Designing a nanobody against methionine--tRNA ligase

Target, methionine--tRNA ligase: MITIEDFVKVELKTGKVLEAQRVEKSNKLIVMKVDTGEERQIVAGIGKAYTPEELVGRTIVVVTNLEPAKLMGVESNGMLLAASDEEGNLAVITPEKEIKAGARVK

Starting nanobody (numbered sequentially along the chain): QWQLVESGGGLVQAGGSLRLSCTASGFTVKNRIFGWYRQTAGNEREWVAFILDNGAINYADSVKGRFTISRDNAKNTVYLQMNSLKPEDTAVYYCATLDTFPRIRYSWGQGTPVTVSS

Predicted structure:
């Protein structure tokens, strides 16, 4: 079990996907430019479930206070939230109602 | 426990060749992203070569045409064949594997030093 004090350490914000493309030669990796109140780049292994085209314009939920990661010079600053099941289905988490980019998620 | 162990480093003269090995234990190398990095004193690790989960390969410009990354699933090992070595290739070489979901996360080997003398 964790406490509410543990949960509040994680900074979560809504993010608007502004641009998306596959990482060179990769079917799995998608690099996205995301507006979370500030622009940031996120790389995620969701490309077998999503095309870049269907991600652009979508609002997602982002962990914004993770240490950066880099792959082949491509930096990732954050982590999107997604659900996966035992059958291999994957779904990116999105607000049920329309809300602006950069809203705090609690 | 997952481990990566590099081997094959050493001293070699310019123009020579070395083959580095990265053997995994606790998991299989098949269908995983692997990379070779190198680091000189006082500098950040720089990527050298990657083999992706689908087998696609990428090289840094500085090594393209001279280095070859490959994977042997039967031996659970990833290789870096380094040909036409230059003094500038002197570094500690690290192999790494990474997970990409939910985000990029690296697991590193211990490193193997390579010295290229003129």
């Amino acid at each position: 079990m964790i406490t509410i004090e543990d949960f509040v350490k994680v900074e979560l914000k809504t993010g608007k996907v502004l641009e998306a493309q596959r990482v060179e030669k990769s079917n799995k990796l998608i690099v996205m430019k995301v507006d979370t109140g500030e622009e940031r780049q996120i790389v995620a292994g969701i490309g077998k479930a999503y095309t870049p085209e269907e991600l652009v314009g979508r609002t997602i939920v982002v962990v914004t206070n993770l240490e950066p990661a880099k792959l082949m010079g491509v930096e990732s600053n954050g982590m999107l939230l997604a659900a996966s099941d035992e059958e291999g289905n994957l779904a990116v988490i999105t607000p049920e109602k329309e809300i602006k980019a950069g809203a705090r998620v609690k | 426990q997952w481990q990566l162990v590099e081997s094959g480093g050493g001293l070699v003269q310019a123009g020579g060749s070395l083959r580095l090995s990265c053997t995994a234990s606790g998991f299989t190398v098949k269908n995983r992203i692997f990379g070779w990095y190198r680091q000189t004193a006082g500098n950040e690790r720089e990527w050298v070569a990657f083999i992706l989960d689908n087998g696609a390969i990428n090289y840094a410009d500085s090594v393209k045409g001279r280095f070859t990354i490959s994977r042997d699933n039967a031996k659970n090992t990833v290789y870096l064949q380094m040909n036409s070595l230059k003094p500038e290739d002197t570094a500690v070489y690290y192999c790494a594997t990474l997970d990409t979901f939910p985000r990029i996360r690296y697991s590193w080997g211990q490193g193997t030093p390579v010295t290229v003398s003129s």

All structures and binding effects here are model predictions, and experiments might show something different.

1. Problem: Binder A56 rests on target K25, while binder R103 touches target M79 and hydrogen-bonds to the E67 backbone. What do A56->G and R103->V do to the starting design? Solution: Predicted binding is stronger, and this mutant becomes the template for further changes. G56 only grazes K25, and V103 keeps M79 without the hydrogen bond. Binder I33, L52 and D53 gain contacts with target L29, M72 and S26, respectively. Smaller side chains may let the loops settle better, though neither change is tested alone.

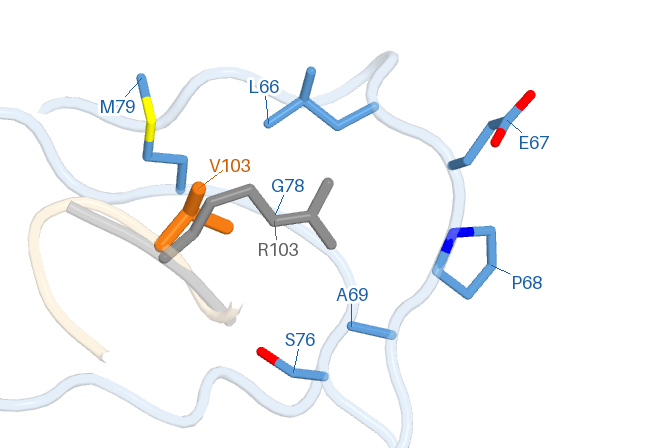
R103->V near target E67, A69 and M79, with the old side chain gray, the new one orange and target residues blue. The close-ups each come from a single predicted structure, whose polar contacts are dashed; the text follows the consensus of the predictions, so the two can differ.

2. Problem: Binder N31 brushes target K28, and binder V103 lies against target M79. How does a mutant with N31->D and V103->Y fare? Solution: The predicted effect is positive, and both changes enter the template. The D31 backbone hydrogen-bonds to K28. Y103 fits against target L66, A69, G78 and M79 and bonds to the E67 and S76 backbones, while binder Y106 stops packing against target K70. Tyrosine plausibly suits a nonpolar patch edged by backbone polar groups, although D31 may also contribute.

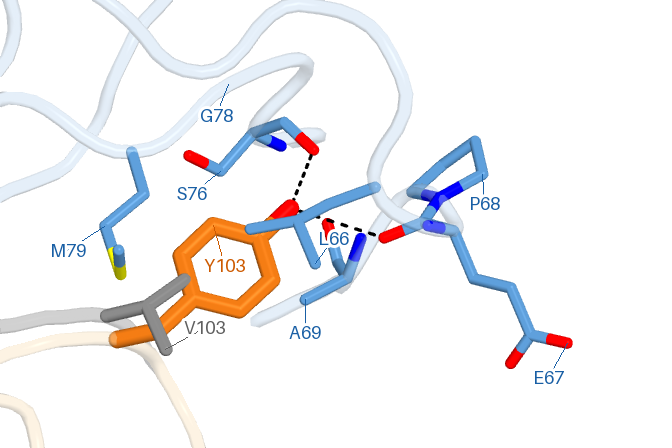
V103->Y among target L66, E67, A69, S76, G78 and M79.

3. Problem: Binder D31 bonds to target K28, binder T100 touches target L29 and bonds to the G45 backbone, and binder Y103 fills the patch around target M79. What follows from D31->I, T100->V and Y103->E? Solution: Predicted binding is much weaker, so the template stays. V100 adds packing against K28 and G45, but I31 loses the K28 bond and E103 retains only M79. Replacing a ring with a charge in a largely nonpolar patch is a likely cost.

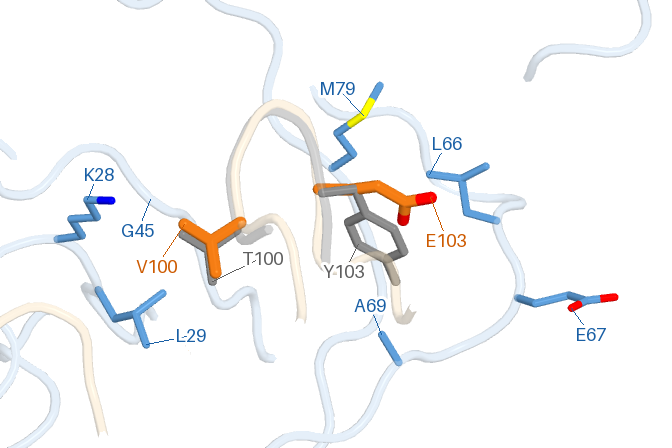
Y103->E and T100->V with target K28, L29, G45, L66 and M79.

4. Problem: Binder D53 hydrogen-bonds to target S26 and the N27 and K28 backbones, and binder T100 meets target L29 and G45. What happens with D53->Q and T100->V? Solution: The pair is predicted to weaken binding greatly and is dropped. The mutant cannot be placed reliably on the target, so its contacts are unknown. One possibility is that glutamine, longer and neutral, cannot reproduce aspartate's compact set of bonds.

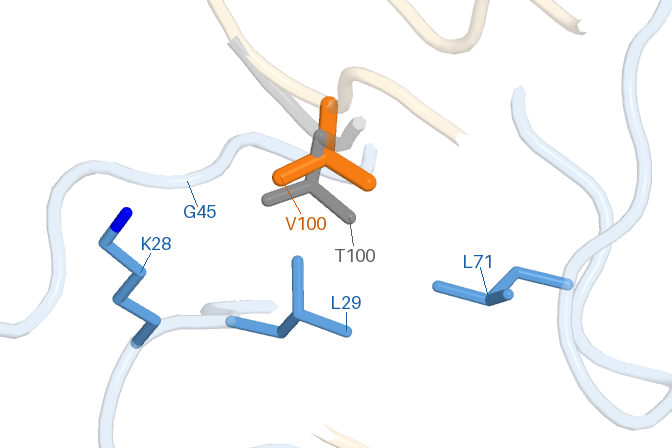
T100->V beside target K28, L29, G45 and L71.

5. Problem: Binder N54 touches target K25 and S26 and bonds to the K25 backbone, binder I57 grazes K25, and binder T100 meets target L29 and G45. What is the effect of N54->E, I57->L and T100->V? Solution: Predicted binding is stronger, and all three join the template. E54 adds packing and a hydrogen bond to target N27, and binder L52 reaches S26. V100 keeps the G45 backbone bond and adds packing against target K28 and G45, while L57 makes no lasting contact. Longer reach at 54 and a more nonpolar 100 may both help. Valine's presence here suggests that its companion changes drive the losses in mutants 3 and 4.

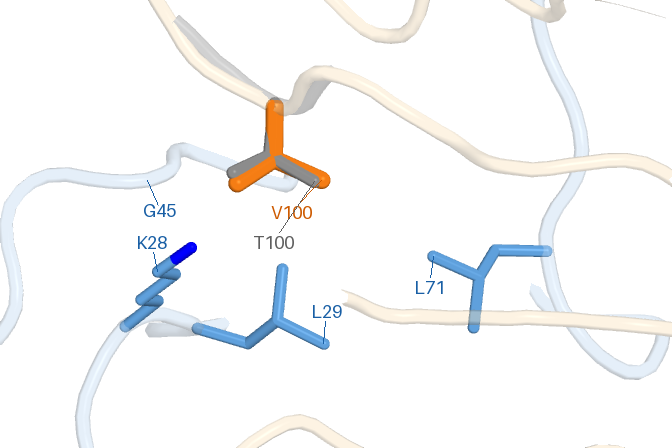
T100->V with target K28, L29 and G45.

6. Problem: Binder G56 scarcely meets target K25, and binder N58 rests on target M72. Where do G56->A and N58->Y lead? Solution: The predicted effect is negative, and neither is kept. A56 presses against K25 and Y58 retains M72, but binder E54 loses its backbone bond to K25 and binder L52 leaves target S26. Extra bulk may nudge this binder loop, CDR2, out of position.

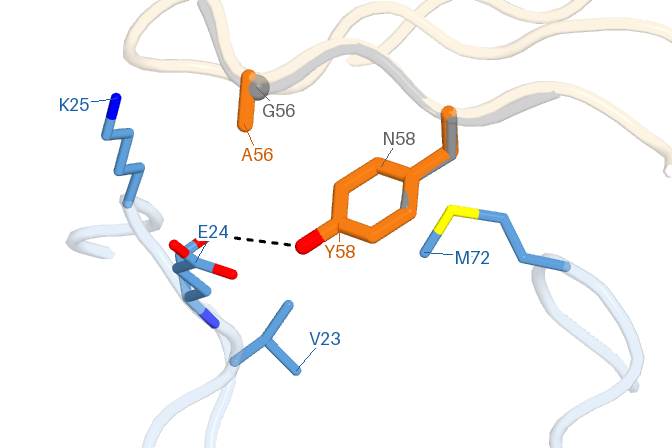
N58->Y and G56->A near target E24, K25 and M72.

7. Problem: Binder F50 lies against target M72, while binder G55 skims target K25. How do F50->E and G55->R affect the template? Solution: Predicted binding is far weaker, and the template stands. E50 still touches M72 and even bonds to its backbone, while R55 hardly engages K25. In the CDR3 loop, binder V100, F101 and P102 lose target K28, I46 and M79, respectively. The F50 ring may help support that loop, though arginine could share the blame.

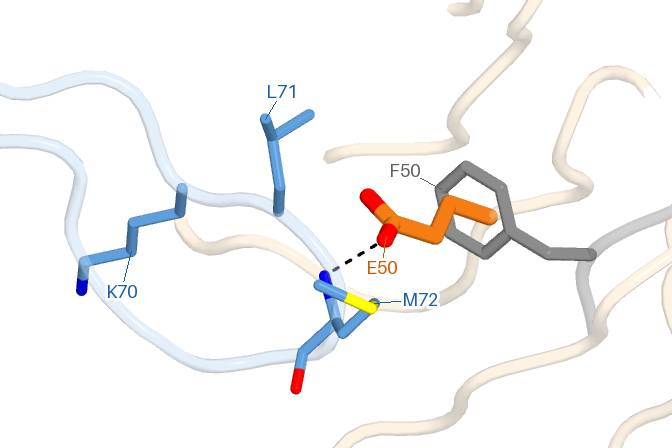
F50->E beside target K70, L71 and M72.

8. Problem: Binder G55 has little contact with target K25, whereas binder Y103 covers the target's M79 patch and bonds to the E67 and S76 backbones. What comes of G55->T and Y103->W? Solution: The predicted effect is strongly negative, so both are discarded. W103 covers the patch but makes neither hydrogen bond. T55 has no stable contact, and binder D53 loses its bonds to target S26 and K28. The missing tyrosine hydroxyl, the loss of glycine's flexibility, or both may be responsible.

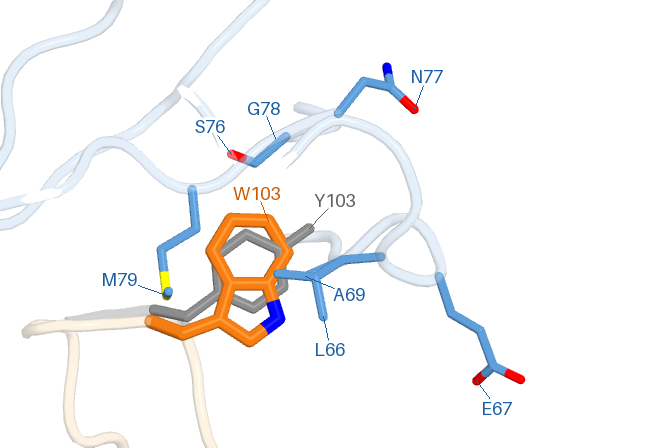
Y103->W among target L66, E67, A69, S76 and M79.

9. Problem: Binder E54 lies along target K25, S26 and N27, bonding to K25 and N27, and binder N58 touches target M72. What do E54->F and N58->Q bring? Solution: They are predicted to weaken binding and are not carried forward. F54 preserves the packing and the K25 backbone bond, Q58 retains M72, and binder G56 gains a backbone bond to K25. The N27 hydrogen bond disappears, which may explain the decline, since a phenylalanine side chain cannot supply it.

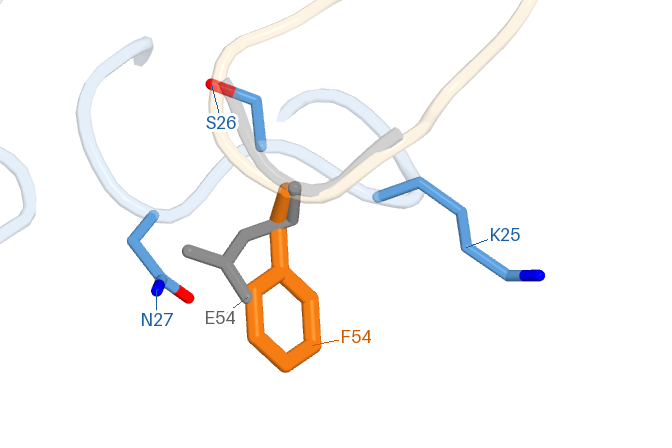
E54->F alongside target K25, S26 and N27.

10. Problem: Binder N58 contacts target M72, and binder Y106 hydrogen-bonds to the target K70 backbone. What results from N58->T and Y106->F? Solution: Predicted binding is much weaker, leaving the template unchanged. T58 keeps M72, but F106 only brushes K70. Binder Y37 and W47 gain contacts with target K70 and G73, while binder F101, P102 and Y103 lose target I46, M79 and L66, respectively. The Y106 hydroxyl may hold CDR3 in place.

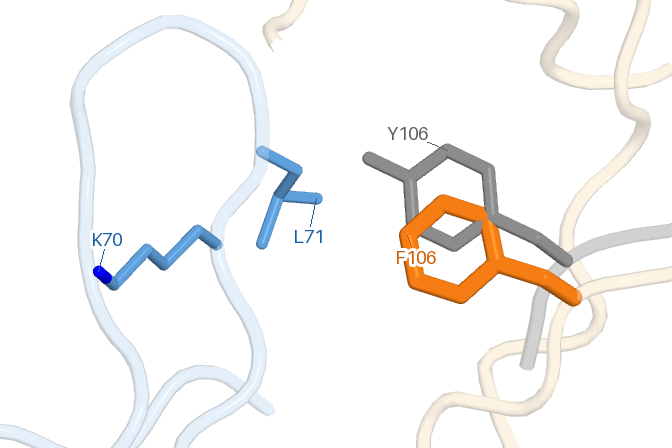
Y106->F next to target K70 and L71.

11. Problem: Binder L52 touches target S26 and M72, and binder V100 sits against target K28, L29 and G45. How does the template respond to L52->E and V100->R? Solution: The predicted effect is large and negative, and the mutant is set aside. No dependable bound structure emerges, so contacts cannot explain the result. Both changes put a charge where a nonpolar side chain packs, and arginine might also be repelled by K28.

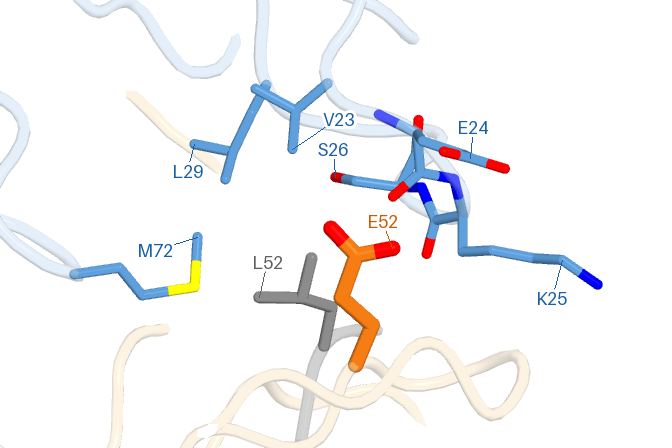
L52->E, laid onto the template's pose, near target K25, S26, L29 and M72.

12. Problem: Binder E54 bonds to target K25 and N27, binder L98 touches target L71, and binder I104 rests on target V43 and A69. What happens with E54->Q, L98->D and I104->W? Solution: Together they are predicted to weaken binding sharply, and none is kept. The nanobody shifts, with D98 forming a salt bridge to target K28 and W104 moving to L71. Q54 loses the N27 bond, and binder V100 loses target K28, L29 and the G45 backbone bond. New charge and bulk in CDR3 probably disturb more than one salt bridge can repay.

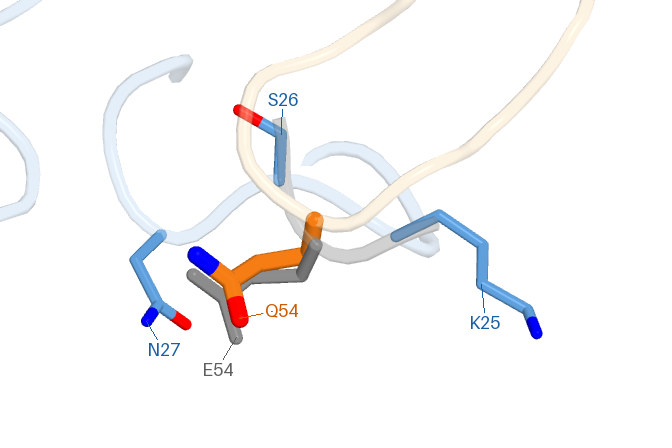
E54->Q with target K25, S26 and N27.

13. Problem: Binder E54 runs along target K25 to N27, while binder G56 just grazes K25. What is the outcome of E54->D and G56->E? Solution: Predicted binding is far weaker, so the template remains. The mutant's placement is too uncertain to assign contacts. A shorter side chain at 54 might miss N27, and glutamate at 56 might crowd a turn that glycine accommodates.

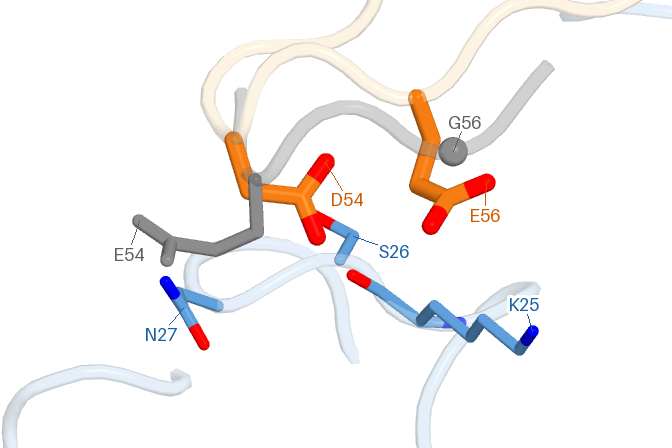
E54->D and G56->E near target K25, S26 and N27.

14. Problem: Binder V100 touches target K28 and L29 and bonds to the G45 backbone, and binder Y106 bonds to the target K70 backbone. How do V100->L and Y106->F fare? Solution: Their predicted effect is strongly negative, and both are dropped. L100 keeps the packing and F106 meets target L71, but both hydrogen bonds vanish. Binder F101, P102 and Y103 lose the same contacts as in mutant 10. That repetition points toward the shared Y106->F, although it is never tested alone.

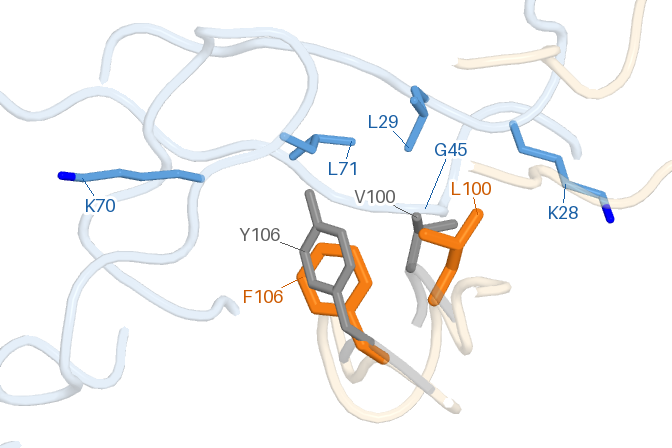
V100->L and Y106->F with target K28, L29, G45, K70 and L71.

15. Problem: Binder D53 bonds to target S26, N27 and K28, and binder P102 leans on target M79. What do D53->Q and P102->W produce? Solution: Predicted binding is much weaker, and the template is retained. W102 touches target M79 and A82, and binder L57 and I104 gain contacts with target K25 and S76. However, Q53 merely rests on K28, binder D31 loses its K28 bond, and binder E54 loses its hold on K25. As in mutant 4, glutamine seems a poor substitute in this polar network.

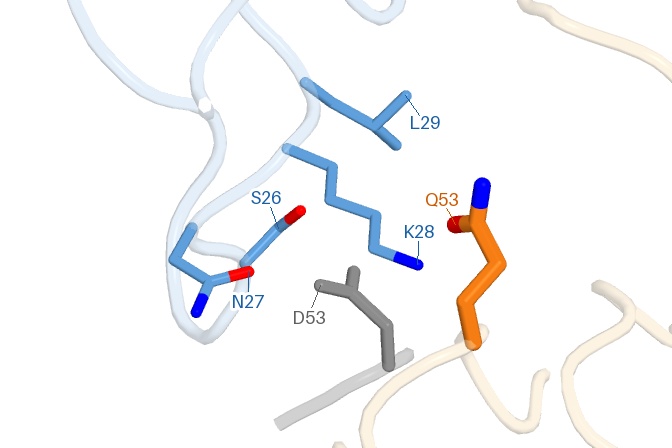
D53->Q beside target S26, N27, K28 and L29.

16. Problem: Binder E54 hydrogen-bonds to target K25 and N27, and binder N58 sits on target M72. What follows from E54->D and N58->Y? Solution: The pair is predicted to weaken binding and is not adopted. Y58 keeps M72 and adds a bond to the target E24 backbone, while D54 keeps its packing but loses both bonds. The charge at 54 is unchanged, so reach may matter, or tyrosine may displace the loop as suspected in mutant 6.

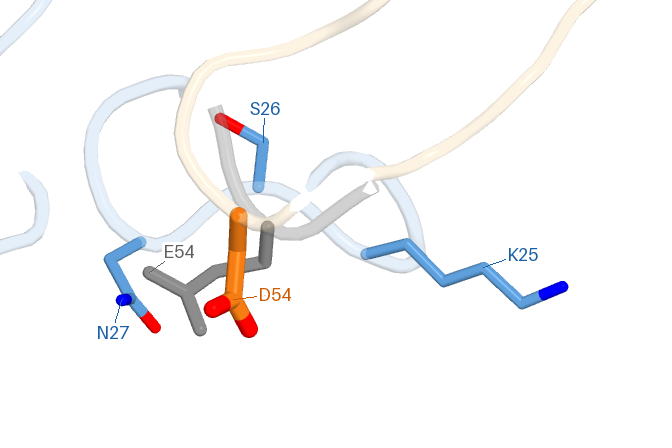
E54->D alongside target K25, S26 and N27.

17. Problem: Binder G56 skims target K25, and binder Y103 fills the target's M79 patch, bonding to E67 and S76. What is the effect of G56->P and Y103->P? Solution: Predicted binding is far weaker, and the template stays. No bound arrangement is predicted with confidence, so any reason is tentative. Proline restricts the backbone in both loops and cannot replace tyrosine's aromatic surface or hydroxyl.

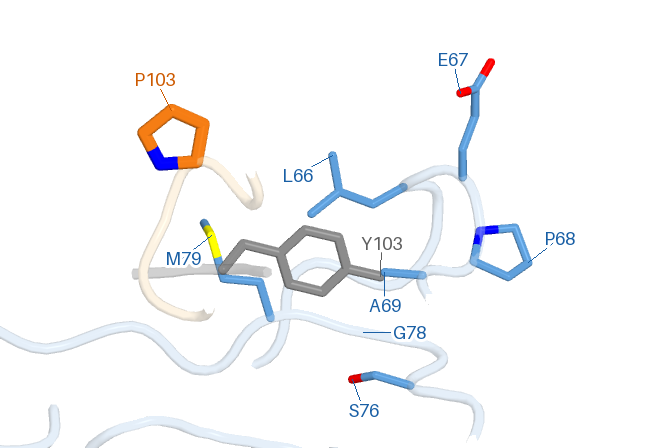
Y103->P, laid onto the template's pose, among target L66, E67, A69, S76 and M79.

The best design overall is mutant 5, which carries N31->D, N54->E, A56->G, I57->L, T100->V and R103->Y. Its predicted binding is much stronger than that of the starting nanobody, and its interface is modelled with confidence.

Final nanobody: QWQLVESGGGLVQAGGSLRLSCTASGFTVKDRIFGWYRQTAGNEREWVAFILDEGGLNYADSVKGRFTISRDNAKNTVYLQMNSLKPEDTAVYYCATLDVFPYIRYSWGQGTPVTVSS

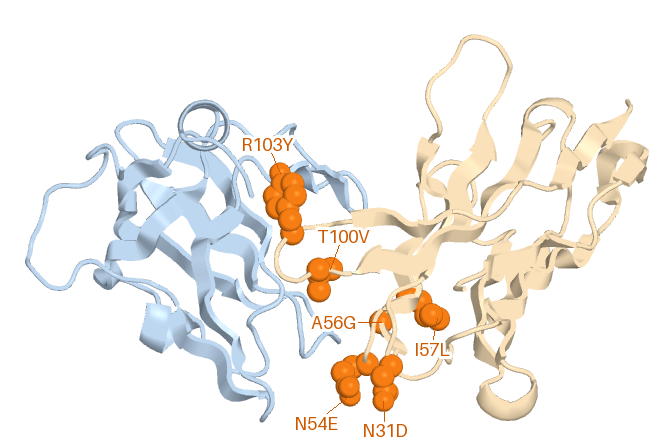
The whole final complex, with the target pale blue, the binder pale orange and side chains that differ from the start as orange spheres.

For this target, the predictions favor a largely nonpolar CDR3 secured by hydrogen bonds to the target backbone. Tyrosine suits binder position 103, covering the target's M79 patch while bonding to E67 and S76, and position 106, where it bonds to target K70. A compact valine at binder 100 fits against target K28, L29 and G45. Binder L98, F101, P102 and I104 extend the nonpolar surface, and binder W47, F50 and L52 gather around target M72.

Against the target's K25 to K28 loop, the predictions favor polar side chains of particular lengths: aspartate at binder 53 and glutamate at 54, followed by glycines at 55 and 56. They also favor keeping binder N58 beside target M72. They disfavor charges at the nonpolar positions, extra bulk or proline in the glycine turn, larger residues at binder 100, 102 and 104, and the loss of either tyrosine hydroxyl. Every mutant combines changes, so these preferences for single positions remain inferences.